# Side-chain choices for a nanobody against a PadR family regulator

The starting design is a nanobody that sits against a largely helical surface of a PadR family transcriptional regulator from Bacillales. Its CDR3 loop covers the start of the target's first helix, CDR2 meets that helix's far end, and framework residues lie along the last helix. All structures and binding effects here are computed, so they are presumably sensible estimates but not measurements.

Target: MEFVILGLLLLRDLTQYEIKSILERKVSPFYSASLGSIQAALKKLESGGHADRQEVVQGGRRKLVYAISDEGKRHFLDWMKADVPP

Starting design: QVQLVESGGGLVQAGGSLRLSCAASGRTSDIASMGWFRQAPGKERDIVAAILLAGSGTYYADSVKGRFTISRDNAKNTVYLQMNSLKPEDTAVYYCNALELDDSDDDDAVSWGQGTQVTVSS

Here is the predicted structure of the unmutated complex.
């Protein structure tokens, strides 16, 4: 899950609820991405320095938005390249 | 399992254009995003562009910004790479990829196409 989340964050800054929504847009109506699993993955990415959490106020509401860091981008691209046959 | 088939590569003169296509089949419900990497002879495979399949979101390498455009057709499970103002430095094998999340165990995976050759002559 961590690397899929990193890949999504490369494309756009996201809240945990937006990540859940994207993952649940899979065709299967039986899949429900656990918010607990997403939160655990984001916590691990943040503690590893691969993603940053930012508070954003929009319409008077506080939102937590995650953004990929430079280290997170390198980590993701290294993972992608490690799965490629020579 | 996801299968990816690229098409649209070829030989083109500098300043020309090509459009690559990548059609996905199989367990396409597992796909969160698709993208393009390229590999020139003697170099590592590098990211070119990527696109989110649900909602909006794209990424472009600095070397292709303003020249290349990634797009998708979700009804066809296909992504496109429009390559304009091509340079000899863009010569490479272009590989499509799909970033996947397995719905049974939330495991990350990547599928790759076999690649399509793009050659830009000066």
């Amino acid at each position: 899950m961590e690397f899929v989340i990193l890949g999504l964050l490369l494309l756009r800054d996201l809240t945990q609820y937006e990540i859940k929504s994207i993952l649940e847009r899979k065709v299967s109506p039986f899949y429900s991405a656990s918010l607990g699993s997403i939160q655990a993955a984001l916590k691990k990415l943040e503690s590893g320095g691969h993603a940053d959490r930012q508070e954003v106020v929009q319409g008077g509401r506080r939102k937590l938005v995650y953004a990929i860091s430079d280290e997170g981008k390198r980590h993701f691209l290294d993972w992608m390249k490690a799965d490629v046959p020579p | 399992q996801v299968q990816l088939v690229e098409s649209g590569g070829g030989l083109v003169q500098a300043g020309g254009s090509l459009r690559l296509s990548c059609a996905a089949s199989g367990r396409t419900s597992d796909i969160a995003s698709m993208g393009w990497f390229r590999q020139a002879p003697g170099k590592e495979r590098d990211i070119v562009a990527a696109i989110l399949l649900a909602g909006s979101g794209t990424y472009y390498a600095d070397s292709v910004k303003g020249r290349f455009t990634i797009s998708r057709d979700n009804a066809k499970n296909t992504v496109y790479l429009q390559m304009n103002s091509l340079k000899p430095e863009d010569t490479a094998v272009y590989y499509c990829n799909a970033l996947e999340l397995d719905d049974s165990d939330d495991d990350d995976a990547v599928s790759w196409g076999q690649g399509t050759q793009v050659t830009v002559s000066s």

Residues are numbered sequentially along each chain, without an antibody scheme. Each mutant is built on and compared with the template, meaning the best design so far.

## 1. Position 99

Problem: Categorise lysine in place of CDR3's Leu99 by its predicted effect: affinity-enhancing, affinity-reducing or affinity-neutral.

Solution: Strongly affinity-reducing, by prediction. Leu99 nestles among the target's Val4, Gly7, Phe76 and Trp79, whereas the lysine mutant cannot be placed reliably. Burying a charge in this nonpolar pocket is probably costly. The template keeps leucine.

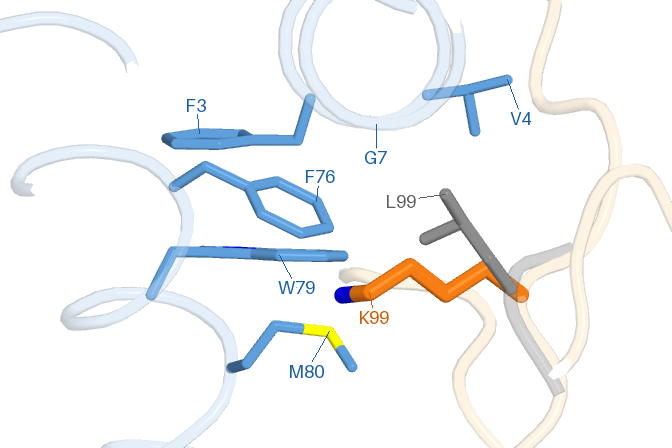
Lysine (orange) in place of Leu99 (gray), overlaid on the template's pose, with target residues including Val4, Phe76 and Trp79 in blue. These views use one predicted model apiece and draw its polar contacts as dashes; the text counts only contacts that most of the models share.

## 2. Position 106

Problem: Judge the mutant with asparagine in place of CDR3's Asp106: does predicted binding drop?

Solution: No, it holds steady. Both residues make a backbone hydrogen bond with target Met1 and a hydrogen bond to target Tyr31, against which asparagine also rests. The negative charge appears dispensable, but the template is unchanged.

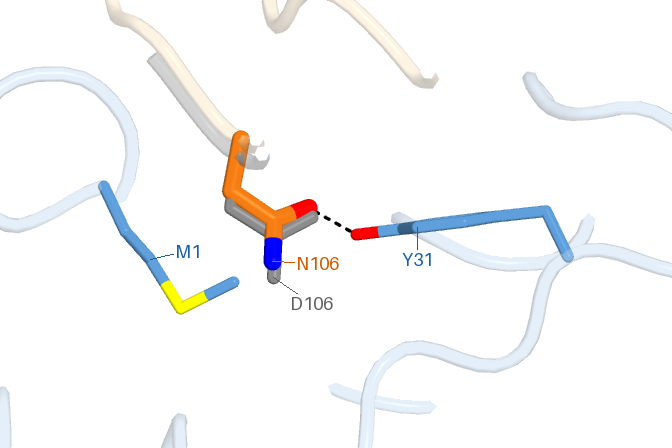
Asparagine in place of Asp106, with target Met1 and Tyr31.

## 3. Position 103

Problem: Statement: proline in place of CDR3's Asp103 would impair modelled recognition of the target. True?

Solution: Not true; recognition is predicted to improve. Both residues lean on target Tyr31, so the contacts do not explain the gain. Proline restricts the backbone and may steady the loop. This mutant becomes the template.

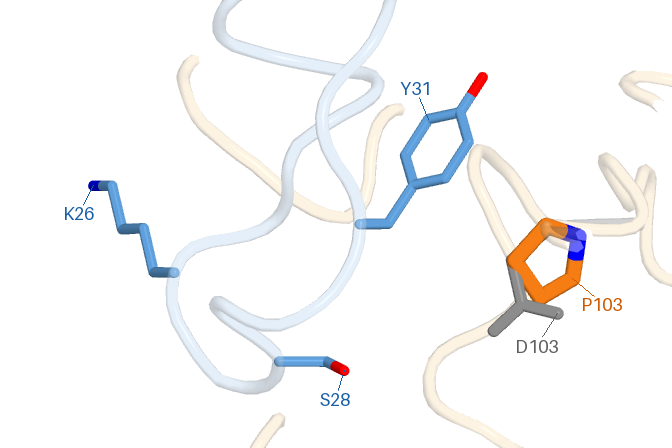
Proline in place of Asp103, with target Lys26, Ser28 and Tyr31.

## 4. Position 106

Problem: With glutamate in place of Asp106, is the mutant a stronger predicted binder than the template?

Solution: No, about equivalent. The longer acid preserves the bonds to target Met1 and Tyr31. The binder's Ser29 and Leu101 pick up contacts with target Val27, to no evident benefit. Aspartate stays.

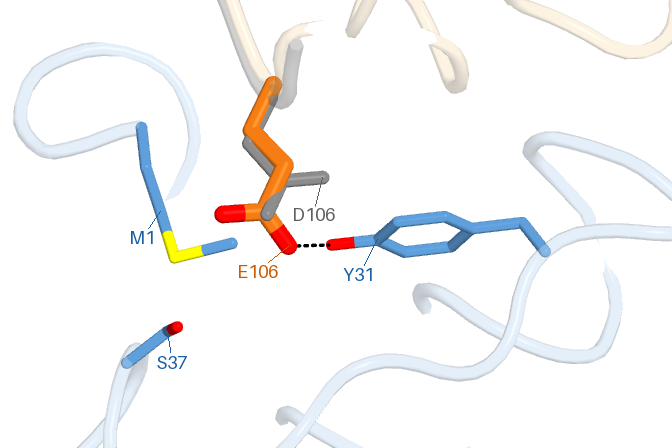
Glutamate in place of Asp106, with target Met1, Tyr31 and Ser37.

## 5. Position 52

Problem: Should I expect valine in place of CDR2's Leu52 to boost binding?

Solution: No, expect a steep decline. Leu52 bridges Leu11 and Ile22 on two target helices, and with valine no dependable binding arrangement emerges. Valine is also hydrophobic but shorter, so reach probably matters here. Leucine is retained.

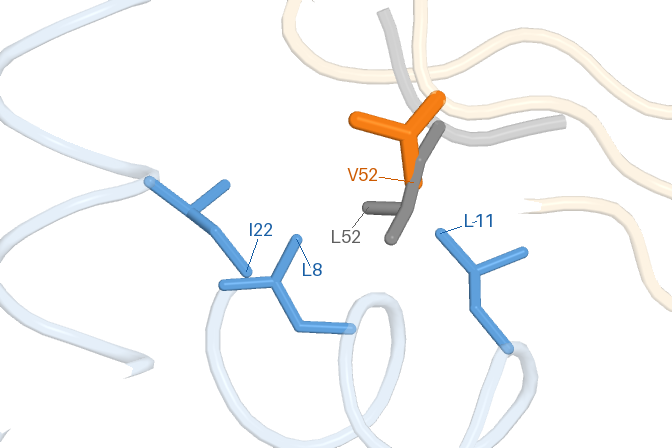
Valine in place of Leu52, with target Leu8, Leu11 and Ile22.

## 6. Positions 99 and 107

Problem: Categorise phenylalanine in place of Leu99 plus isoleucine in place of Asp107, both in CDR3: is predicted affinity enhanced, reduced or unchanged?

Solution: Greatly reduced. In the template, Leu99 fills a nonpolar pocket and Asp107 only grazes target Met1; the mutant's placement is uncertain. The ring may crowd the pocket, although either substitution could be responsible. Neither is kept.

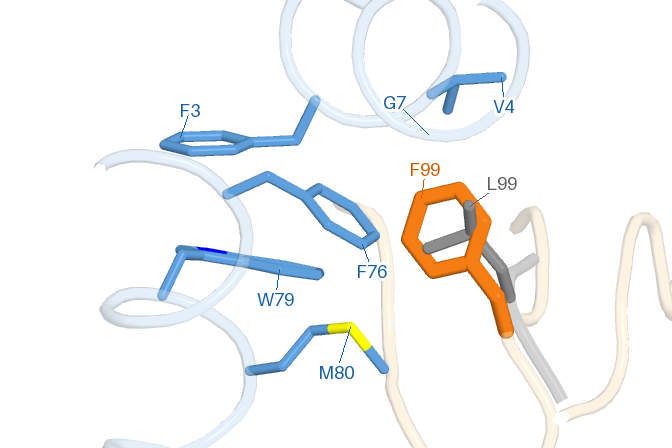
Phenylalanine in place of Leu99, with target Val4, Gly7, Phe76 and Trp79.

## 7. Position 29

Problem: Judge leucine in place of CDR1's Ser29: does computed binding drop?

Solution: Yes, it drops. Serine only brushes target Ser28, while leucine forms a backbone hydrogen bond with target Val27. Binder Leu101 also reaches Val27, but binder Asn97 leaves target Met80. These mixed changes do not clearly explain the decline. Serine stays.

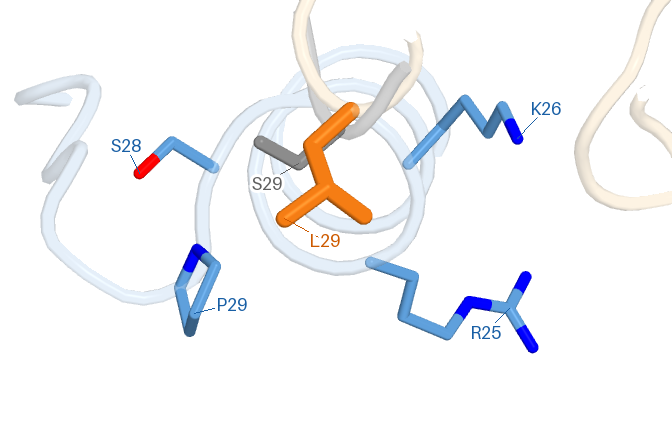
Leucine in place of Ser29, with target Arg25, Lys26, Ser28 and Pro29.

## 8. Positions 59 and 108

Problem: Statement: tryptophan in place of CDR2's Tyr59, with lysine in place of CDR3's Asp108, would impair predicted recognition. True?

Solution: True, and severely. The mutant finds no trustworthy pose. In the template, Tyr59 contacts target Leu10 and Lys73, and Asp108 hydrogen-bonds to the target backbone from Met1 to Val4. The start of a helix exposes amide groups that favor a negative charge, so lysine plausibly fits badly, though tryptophan may contribute. Both are discarded.

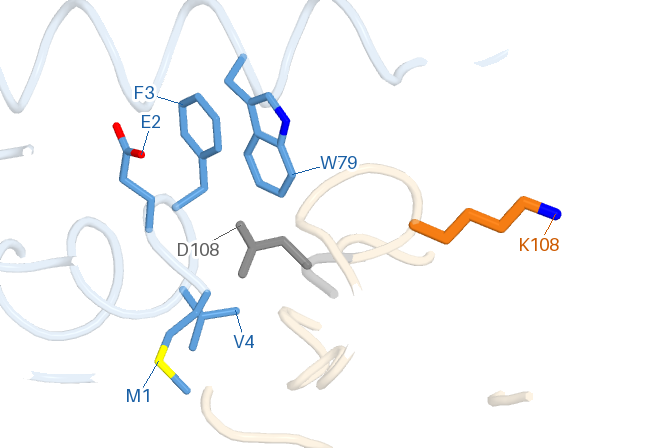
Lysine in place of Asp108, overlaid on the template's pose, with target Met1 to Val4 and Trp79.

## 9. Position 30

Problem: Does serine in place of CDR1's Asp30 give a stronger predicted binder than the template?

Solution: No, a comparable one. Aspartate has no lasting target contact and serine merely skims target Lys26, suggesting a peripheral position. The template stands.

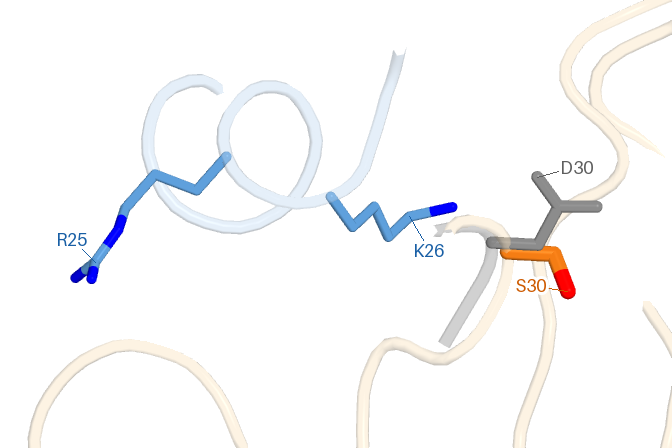
Serine in place of Asp30, with target Arg25 and Lys26.

## 10. Positions 30 and 100

Problem: Should I expect a binding boost from serine in place of Asp30 together with lysine in place of CDR3's Glu100?

Solution: No, expect a decline. Position 30 makes no steady contact, and either residue at 100 scarcely meets target Val4. However, binder Leu101 and Asp106 lose hold of target Met1, while binder Ala109 gains target Trp79. Since serine alone is neutral, lysine is the likelier cause, perhaps by shifting CDR3. Neither is adopted.

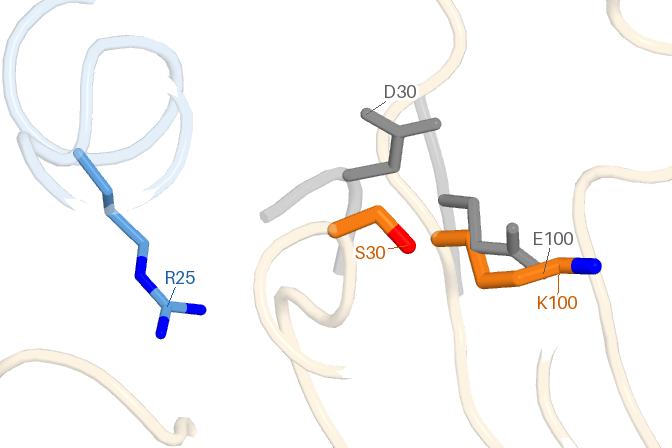
Serine in place of Asp30 and lysine in place of Glu100, with target Arg25.

## 11. Positions 29 and 99

Problem: Categorise lysine in place of Ser29 plus phenylalanine in place of Leu99: enhancing, reducing or neutral for modelled affinity?

Solution: Sharply reducing. Ser29 lies at the interface's edge and Leu99 at its center, and the mutant has no convincing placement. Both mutants carrying Phe99 fare badly, which suggests a pocket too tight for the ring, although neither isolates it. The template is unchanged.

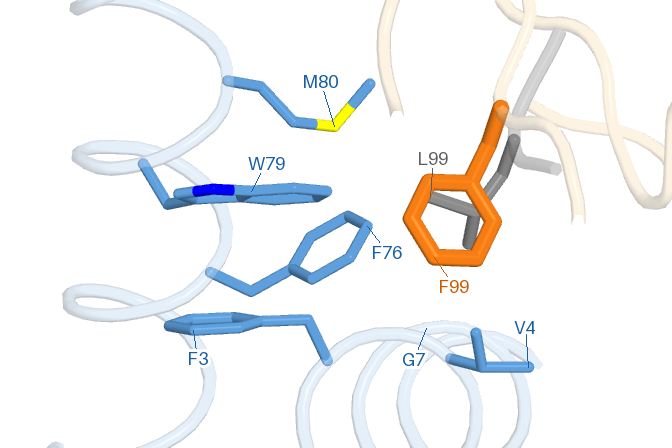
Phenylalanine in place of Leu99, with target Phe3, Val4, Phe76 and Trp79.

## 12. Positions 32 and 33

Problem: Judge leucine in place of Ala32 with isoleucine in place of Ser33, both in CDR1: does predicted binding drop?

Solution: No, it climbs. The small original residues hardly reach the target. Leu32 now fits against the target's Val4, Leu23, Lys26 and Val27, and Ile33 against its Gly7, Leu8 and Leu11. The larger side chains probably bury a mostly hydrophobic surface across two helices, though their separate contributions are unknown. Both join Pro103 in the template.

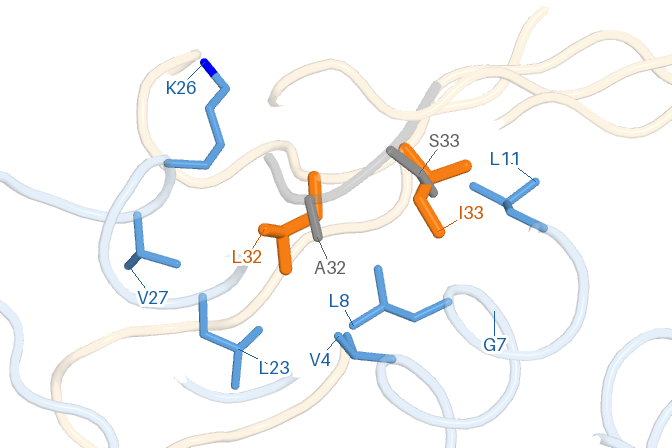
Leucine in place of Ala32 and isoleucine in place of Ser33, with target Val4, Leu8, Leu11, Leu23 and Val27.

## 13. Position 108

Problem: Statement: glutamate in place of Asp108 would impair computed recognition. True?

Solution: Not true; it stays steady. Glutamate loses the bond to target Glu2 but still bonds to the backbone of target Met1, Phe3 and Val4, so either acid seems able to cap this helix. Elsewhere, the framework gains contacts with target Lys81 while binder Asn97 and Leu101 lose some. Aspartate remains.

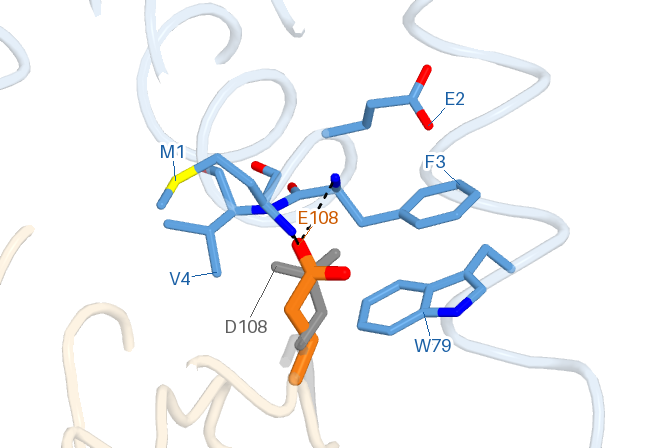
Glutamate in place of Asp108, with target Met1 to Val4 and Trp79.

## 14. Positions 101 and 108

Problem: With phenylalanine in place of CDR3's Leu101 and glutamate in place of Asp108, is predicted binding stronger than the template's?

Solution: No, equivalent. Phe101 keeps target Val4 and Leu23 but gives up Met1, and Glu108 maintains the helix cap. Some packing by binder Leu32, Asn97 and Leu99 lapses, while binder Arg45 gains a bond to target Lys81. Position 101 apparently has room for a ring, but neither substitution is carried forward.

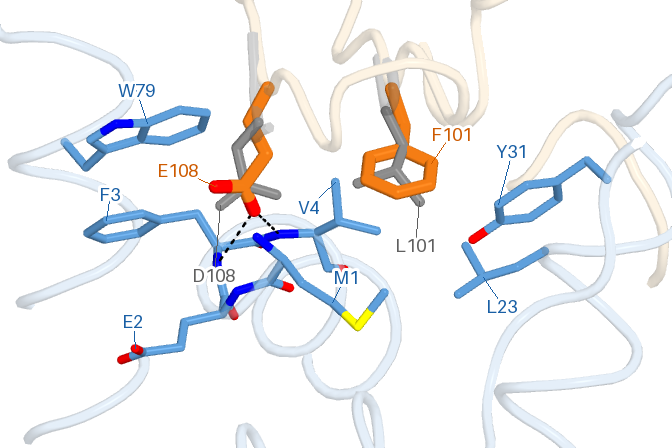
Phenylalanine in place of Leu101 and glutamate in place of Asp108, with target Met1, Val4, Leu23 and Trp79.

## 15. Position 59

Problem: Should I expect histidine in place of Tyr59 to boost binding?

Solution: No, expect little change. The smaller ring still rests on target Leu10 but loses tyrosine's packing and hydrogen bond with target Lys73, which therefore seem nonessential. Tyrosine stays.

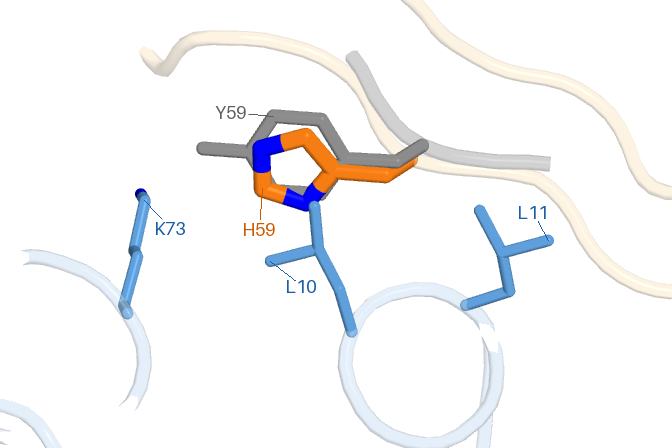
Histidine in place of Tyr59, with target Leu10, Leu11 and Lys73.

## 16. Position 106

Problem: Categorise the predicted effect of phenylalanine in place of Asp106: affinity-enhancing, affinity-reducing or affinity-neutral.

Solution: Heavily affinity-reducing, as modelled. The ring lies against target Tyr31 but cannot hydrogen-bond to it, and the backbone bond and packing with target Met1 disappear. Binder Asn97 also leaves target Met80. As asparagine and glutamate are tolerated, this position probably needs a polar side chain. Aspartate is kept.

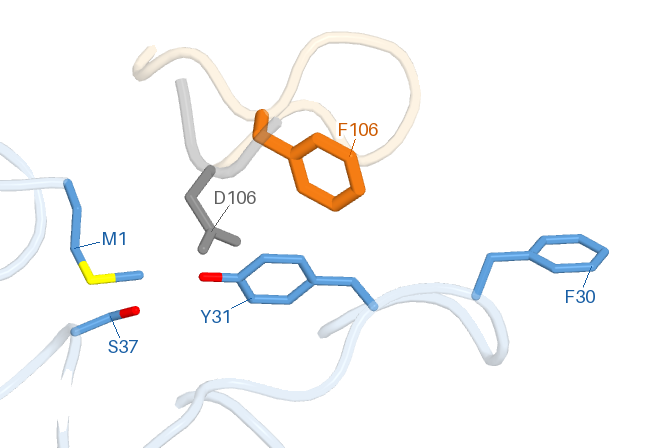
Phenylalanine in place of Asp106, with target Met1, Phe30, Tyr31 and Ser37.

## 17. Positions 51 and 97

Problem: Judge leucine in place of CDR2's Ile51 with glycine in place of CDR3's Asn97: does modelled binding drop?

Solution: Yes, it drops. Either residue at 51 only grazes target Leu11. Glycine loses asparagine's contact with target Met80, and binder Phe37 parts from target Leu77, though binder Arg45 gains target Lys81. Neutral mutants also lose that Met80 contact, so glycine's flexibility or the substitution at 51 may matter more. Neither is kept.

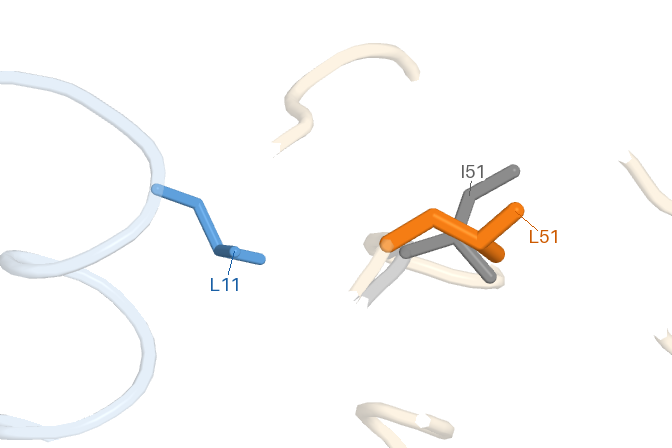
Leucine in place of Ile51, with target Leu11.

## 18. Position 30

Problem: Statement: serine in place of Asp30, now near Leu32 and Ile33 in CDR1, would impair predicted recognition. True?

Solution: Not true; it remains about level. Both residues make only glancing contact with target Val27, so the position still looks peripheral. The template keeps aspartate.

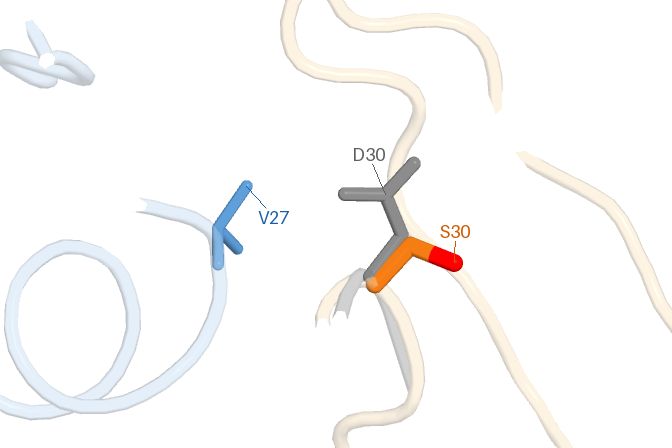
Serine in place of Asp30, with target Val27.

## 19. Positions 57 and 108

Problem: Is the mutant with serine in place of CDR2's Gly57 and glutamate in place of Asp108 a stronger predicted binder than the template?

Solution: No, much the same. Like glycine, Ser57 hardly engages the target, and Glu108 still caps the first helix. Gains elsewhere at target Lys26 and Lys81 may offset losses at target Met1, Arg12 and Met80. The template stands.

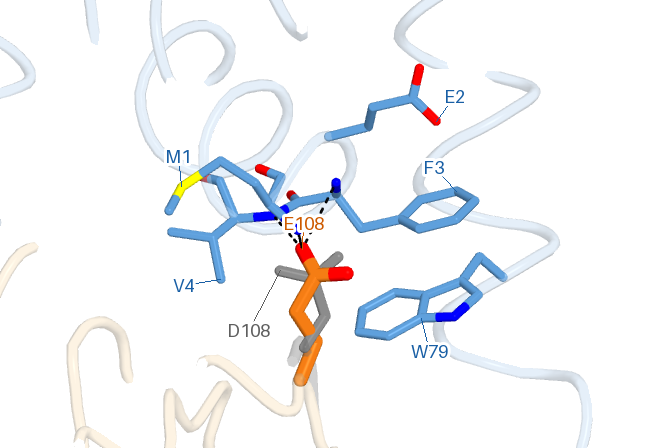
Glutamate in place of Asp108, with target Met1, Glu2, Phe3, Val4 and Trp79.

## What this target wants from a binder

The best design is mutant 12, predicted to bind better than the start and modelled with a confident interface. It carries leucine in place of Ala32, isoleucine in place of Ser33 and proline in place of Asp103.

Final design: QVQLVESGGGLVQAGGSLRLSCAASGRTSDILIMGWFRQAPGKERDIVAAILLAGSGTYYADSVKGRFTISRDNAKNTVYLQMNSLKPEDTAVYYCNALELDPSDDDDAVSWGQGTQVTVSS

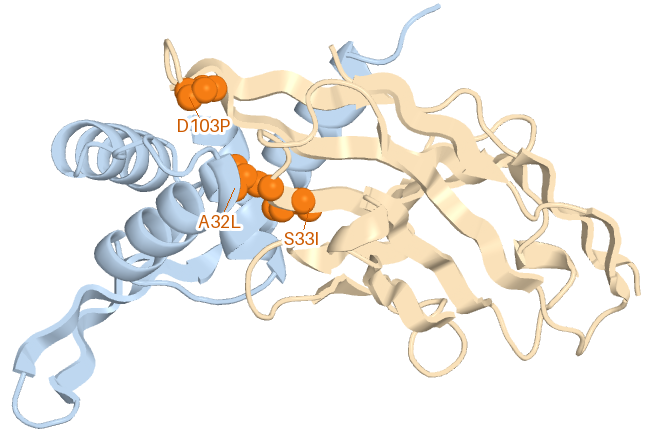
The final complex, with the target pale blue, the binder pale orange and side chains that differ from the start as orange spheres.

The predictions favor well-fitted hydrophobic side chains against the target's helices: leucine at binder positions 52 and 99, the Leu32 and Ile33 pair, and leucine or phenylalanine at 101. Around the target's amino terminus, they favor an acid at binder position 108 and a polar hydrogen-bonding residue at 106, with proline at 103 beside target Tyr31. Tyrosine or histidine serves at 59. The framework's Phe37, Ile47 and Trp112 cover target Leu77, Met80 and Val84, and its Glu44 forms a salt bridge with target Lys81, but these positions are untested.

In the binder, the predictions argue against lysine at 99, a shortening to valine at 52, phenylalanine at 106 and leucine at 29. Less certainly, because they appear only in paired substitutions, they also disfavor phenylalanine at 99, lysine at 100 or 108, and glycine at 97 combined with leucine at 51.